User: The target is a bacterial Ogr/Delta-type zinc finger protein, possibly just one domain of it: MTQEQGPVCPHCNENLQPFELPDNTGWETGFQLACFNDECPYFVRGWEHMQEKYAVKASYRYRVDPTSGKASPLAVWSTDAIKDRILDANVSADSDDTPDDGSSS
The starting binder is a nanobody, numbered sequentially along its chain: EVQLVESGGGVVQPGGSLRLSCVASRIDVVLLYVAWYRQTPGNQRDWLATINIFGRTRYADSVKGRFTVSRDNAKNTVYLQMNSLRPEDTALYYCRDLNRNYWGQGTLVTVSS

In silico complex, binder last:
Amino acid sequence: MTQEQGPVCPHCNENLQPFELPDNTGWETGFQLACFNDECPYFVRGWEHMQEKYAVKASYRYRVDPTSGKASPLAVWSTDAIKDRILDANVSADSDDTPDDGSSS
Amino acid sequence: EVQLVESGGGVVQPGGSLRLSCVASRIDVVLLYVAWYRQTPGNQRDWLATINIFGRTRYADSVKGRFTVSRDNAKNTVYLQMNSLRPEDTALYYCRDLNRNYWGQGTLVTVSS
Repeated sequence: MTQEQGPVCPHCNENLQPFELPDNTGWETGFQLACFNDECPYFVRGWEHMQEKYAVKASYRYRVDPTSGKASPLAVWSTDAIKDRILDANVSADSDDTPDDGSSS
Repeated sequence: EVQLVESGGGVVQPGGSLRLSCVASRIDVVLLYVAWYRQTPGNQRDWLATINIFGRTRYADSVKGRFTVSRDNAKNTVYLQMNSLRPEDTALYYCRDLNRNYWGQGTLVTVSS
């Protein structure tokens, strides 16, 4: 009846989070799933990998296309990169109406 | 500030080949999630191909097998190699950074019969 299990990161076992894509990206959906755990071994090792291979200060996160199930890296230039596009769990998972209120203080 | 500049467009006969370049400035190209698009007059931009930070690629079915994306980090450039060109490939071609949603200015490809 209830689907309690969402997709998880194979590297850290945390739930993947949806984040918004720009329009018209060749994916079938307007979002993708990624691991935003800052302690994920894939993300942590990525800093060293990118520095060694490309001499740049960057990393990547585990990303999955929800339609195909295929994984690909999501390049990030800082710990906070792309987090502003995470679809808000309070909005999507929780219908608690906390207003962005221009009418009450 | 990131800038992308496309070049390499031109006029080519059907069955010919052309290589487009997308030169990035002010950022290492390996940090970009680069995609190629094309646009014909009166239509939306069509996605063609994407290359990720590890060099793995995706292609639209309409170009799979004829177009190849590659990257040269030393030249800070992503390429679109277009083979077996057809008149319907005539379009303005763009590169785009999917992470920052930034577009280049476009380069025109004309395949004349």
How does it sit on the target?

Advisor: The model cannot place it with confidence. All structures and binding effects here are predictions, and experiments might show something different.

User: What does D28R's kind of charge reversal do when paired with the opposite swap, as in the binder mutant D28->R + R56->E?

Advisor: These residues, in CDR1 and CDR2, have no reliable starting contacts. Predicted affinity is higher, and the mutant becomes the parent. R28 hydrogen-bonds to the backbone of target Y54 and rests against target V56, while E56 grazes target S72 and P73. The arginine's reach may help, but the two mutations share the credit.

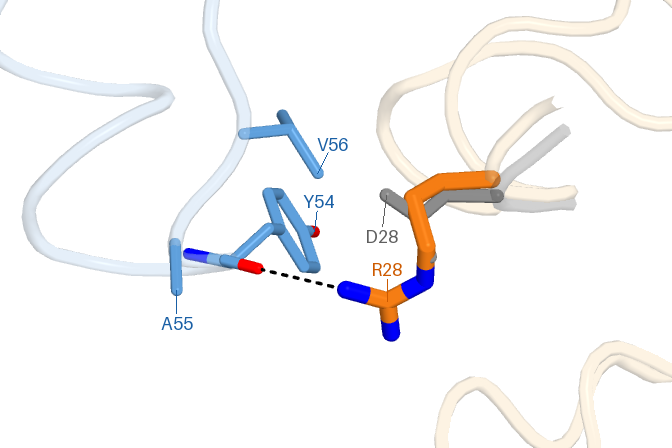
D28->R near target Y54 and V56, with the old side chain gray, the new one orange and target residues blue. Dashes in these pictures mark polar contacts in a single prediction; some don't hold up in repeat predictions, and the text doesn't count them.

User: What about R100->G in CDR3?

Advisor: R100 lies against target W77. Without it, predicted affinity is lower. Glycine only brushes target R85, and binder R96 and N101 lose contacts with target N24 and P22. The long side chain probably covers the tryptophan and steadies the loop.

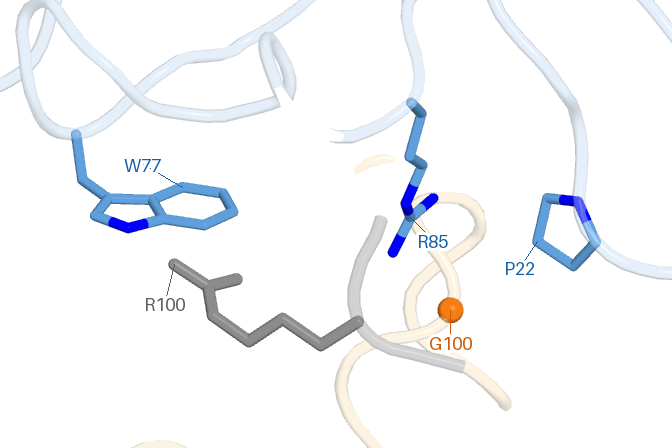
R100->G with target P22, W77 and R85.

User: And next door, N99->G?

Advisor: N99 hydrogen-bonds to the backbone of target A75, touches target W77, and bonds through its own backbone to target R85. Predicted affinity is much lower, with no dependable pose. Glycine removes the side-chain contacts and may loosen CDR3.

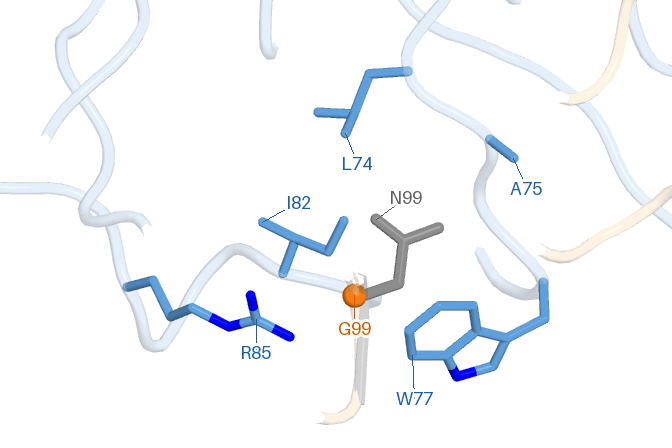
N99->G laid onto the parent's pose, with target A75, W77 and R85.

User: How does F54->A + N99->Q fare?

Advisor: Binder F54, in CDR2, sits against target Y60 and P73, and N99 links target A75, W77 and R85. The pair gives much lower predicted affinity and an uncertain placement. Either losing the ring or lengthening the amide side chain could be responsible.

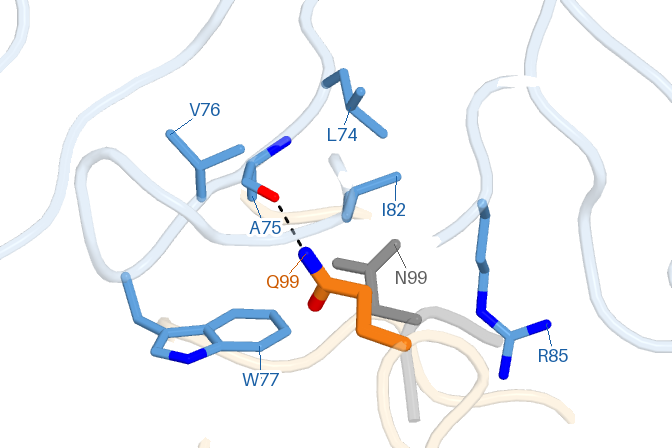
N99->Q with target A75, W77 and R85.

User: What happens with V30->L + F54->L?

Advisor: Binder V30, in CDR1, meets the target's helical M50 and Y54, while binder F54 covers target Y60 and P73. Predicted affinity is lower, and the pose is unresolved. Both positions stay hydrophobic, so shape may matter at one or both.

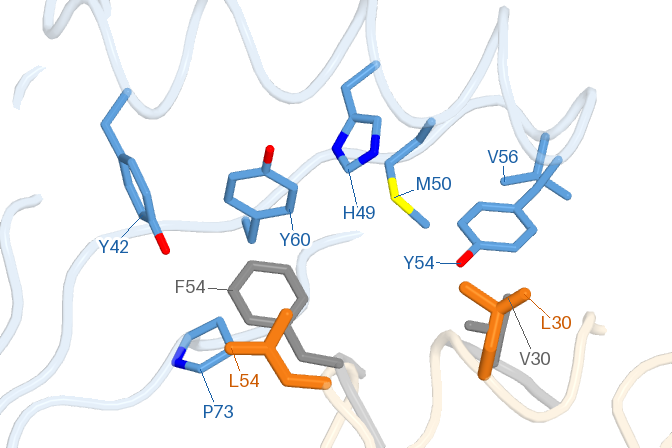
V30->L + F54->L with target M50, Y54, Y60 and P73.

User: What does Y33->P do?

Advisor: This CDR1 tyrosine leans on target R63, a strand residue. Proline leaves predicted affinity much lower, with no trustworthy pose. It offers the arginine little and may distort the binder's backbone.

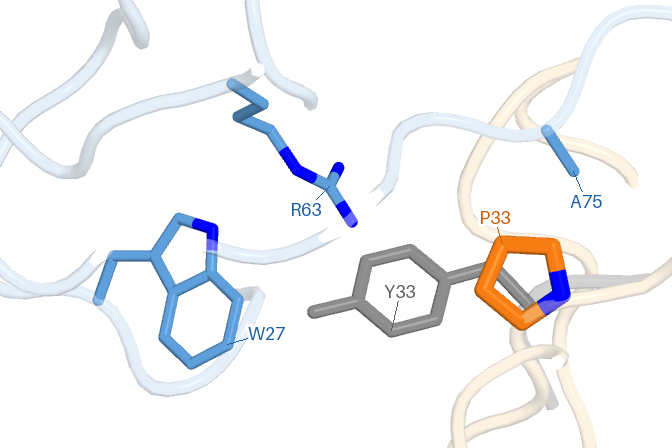
Y33->P with target W27, R63 and A75.

User: And R28->Y + N99->E?

Advisor: R28 contacts target Y54 and V56, and N99 contacts target A75, W77 and R85. Predicted affinity comes out lower. Y28 keeps only V56. E99 forms salt bridges with target R63 and R85 and keeps its backbone bond, but gives up A75 and W77. At target P73, binder Y33 gains contact and binder N52 loses it. The new charge pairs apparently do not repay the combined losses.

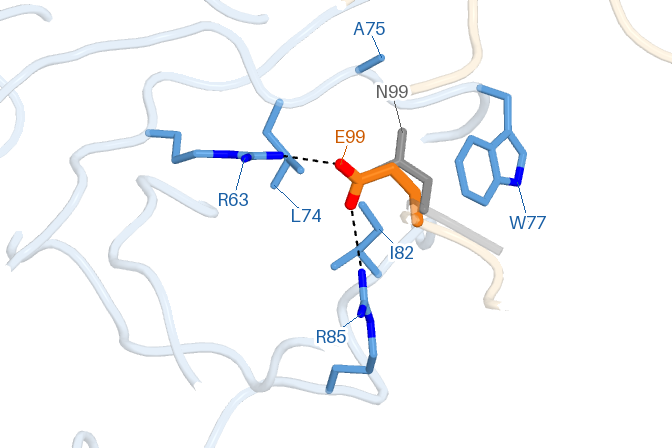
N99->E with target R63, A75, W77 and R85.

User: How about I53->V + L98->A?

Advisor: I53, in CDR2, nestles against target M50, P73 and A75, while L98, in CDR3, only skims target P22, T25 and R85. The result is lower predicted affinity. The pose shifts: V53 loses A75 but gains a backbone bond to target Y54, and A98 meets target W27. Binder I27 and L31 reach target W77, and binder F54 reaches target H49. However, binder R28 and Y37 lose their bonds to target Y54 and N24, so the new arrangement seems a poorer fit.

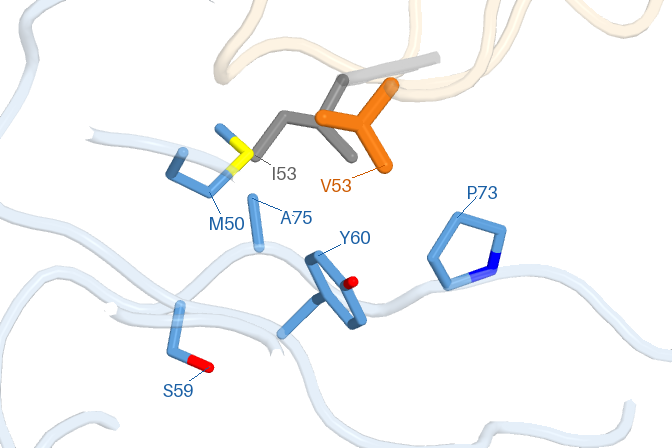
I53->V with target M50, Y60, P73 and A75.

User: What of L31->W + N101->T?

Advisor: L31, in CDR1, touches target V56 and A58, and N101, in CDR3, touches target P22. Predicted affinity is much lower, and the model finds no convincing placement. Tryptophan may be too bulky here, though threonine could contribute.

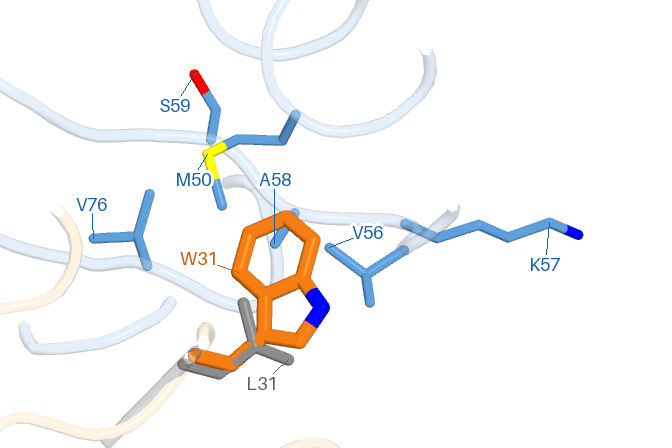
L31->W laid onto the parent's pose, with target M50, V56 and A58.

User: What follows from R96->Y + R100->H?

Advisor: In CDR3, R96 hydrogen-bonds to the backbone of target D23 and N24, and R100 lies on target W77. Replacing both yields much lower predicted affinity and no reliable pose. Rigid rings probably cannot copy arginine's reach and hydrogen bonding, though the two effects are not separable.

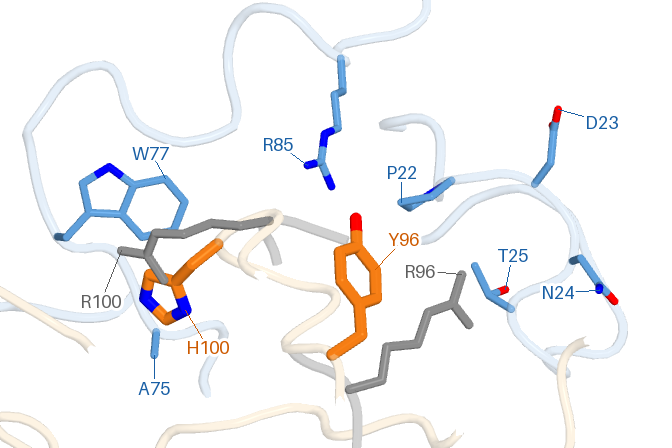
R96->Y + R100->H with target D23, N24 and W77.

User: And R58->N + L98->F?

Advisor: Binder R58, in CDR2, bonds to the backbone of target T25 and G26 and touches target W27. L98 has only glancing contacts. This mutant has much lower predicted affinity and no settled pose. Phenylalanine may crowd the interface, but its effect is not isolated.

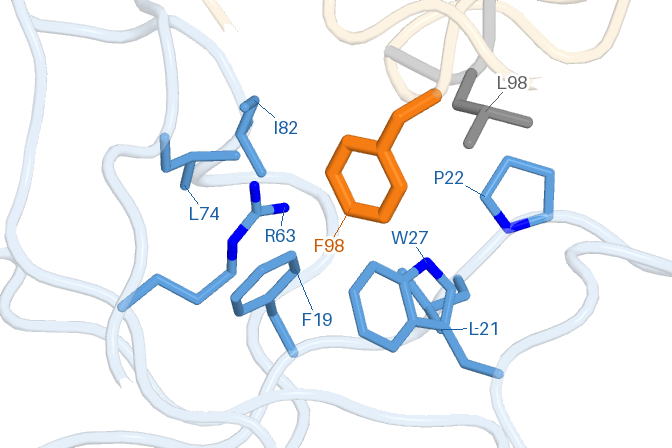
L98->F with target P22, W27 and R63.

User: What does N101->D change?

Advisor: N101 rests on target P22. Predicted affinity is essentially unchanged, so the parent stays. Aspartate keeps that contact, presumably because its shape is so similar.

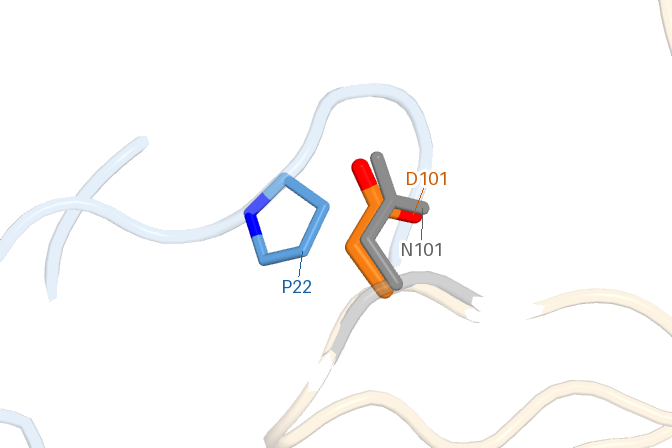
N101->D beside target P22.

User: How does Y33->E + R58->S do?

Advisor: Y33 leans on target R63, and binder R58 holds the target's T25 to W27 stretch. Predicted affinity is much higher, making this the new parent. E33 forms a salt bridge with R63, while S58 has no lasting contact. Binder V30 loses target M50, and N99 loses its bond to target A75. The charge pair is a plausible source of the gain, though serine is not tested alone. Those lost contacts, and the arginine's, appear dispensable here.

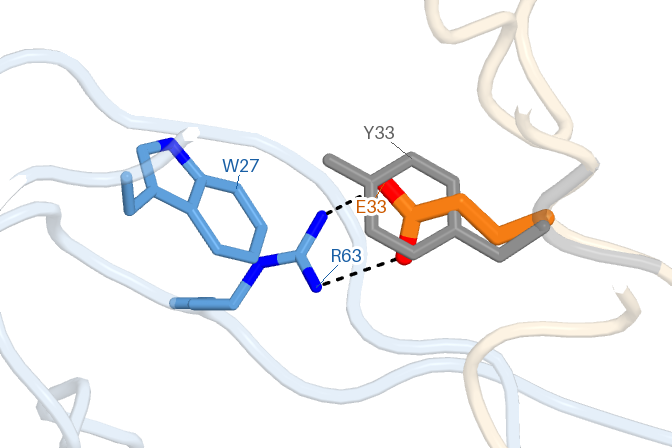
Y33->E with target W27 and R63, the old binder laid onto the new pose.

User: What about R26->N + L31->E?

Advisor: Both are in CDR1, where R26 has no persistent target contact and L31 touches target V56 and A58. Predicted affinity ends up much lower, with the placement in doubt. A charge against that nonpolar patch could be costly, although the mutation at 26 may also matter.

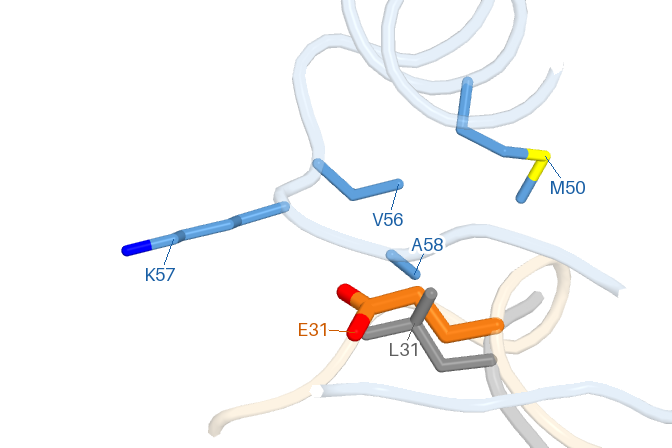
L31->E with target M50, V56 and A58.

User: And L31->A?

Advisor: It trims the leucine that meets target V56 and A58. This gives much higher predicted affinity, and the mutant becomes the parent. Alanine only lightly touches target M50, A58 and A75, so added contact does not explain the gain. A small residue may relieve crowding, which would also fit the mutants carrying tryptophan or glutamate here.

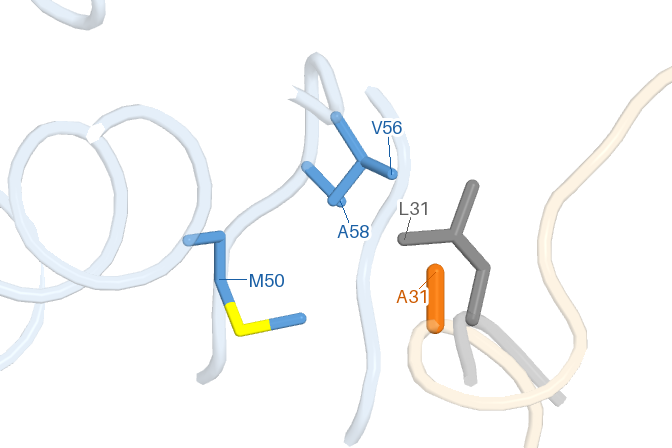
L31->A with target M50, V56 and A58.

User: What does N101->D do on this parent?

Advisor: N101 still lies against target P22, and predicted affinity again stays about level. Aspartate preserves the contact, with no evident benefit from its charge. The parent is kept.

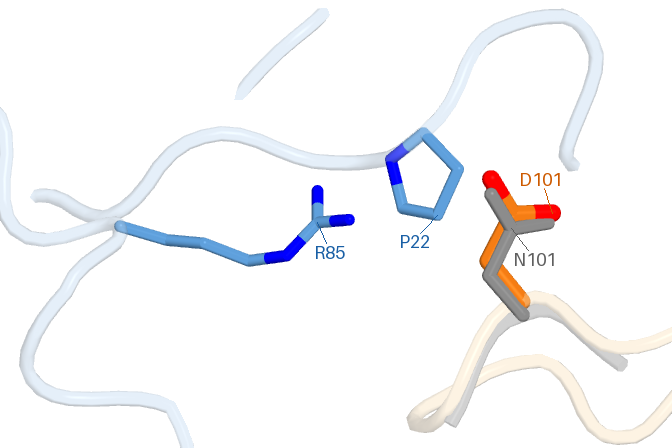
N101->D with target P22 and R85.

User: Which design is best overall?

Advisor: The one carrying D28->R + L31->A + Y33->E + R56->E + R58->S: EVQLVESGGGVVQPGGSLRLSCVASRIRVVALEVAWYRQTPGNQRDWLATINIFGETSYADSVKGRFTVSRDNAKNTVYLQMNSLRPEDTALYYCRDLNRNYWGQGTLVTVSS
Its predicted affinity is much higher than the starting design's, and its interface is modelled with confidence.

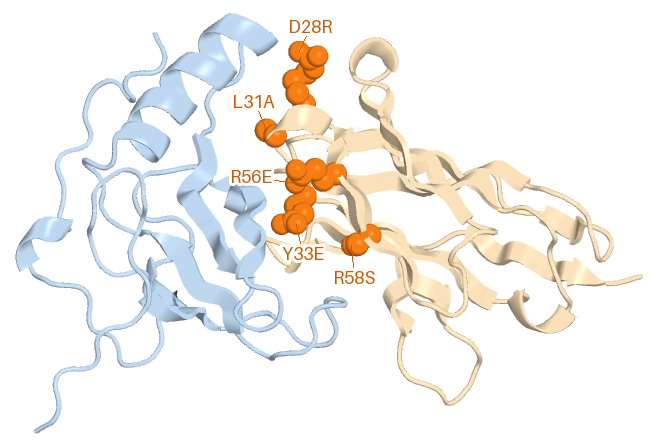
The final complex, with the target pale blue, the binder pale orange and side chains that differ from the start as orange spheres.

User: So what does this target want from a binder?

Advisor: In CDR1, the predictions favor an acidic residue at 33 facing target R63, and a small one at 31. Binder R28 and V30 cover target V56 and Y54. In CDR2, they favor keeping N52, the branched I53 and the aromatic F54 over the patch formed by target Y60, P73 and A75, while position 58 needs no direct contact.

The target's loop from P22 to G26 is held largely by hydrogen bonds, from binder R96 and framework Y37 and R45, with framework W47 lying against it. In CDR3, the predictions favor the compact N99 against target W77, I82 and R85, and the long R100 on W77. Position 101 accepts asparagine or aspartate.

They disfavor glycine at 99 or 100 and proline at 33. On evidence from paired mutations only, they also disfavor bulk or charge at 31, longer side chains at 99, smaller ones at 53 or 54, and aromatic rings at 96 or 98.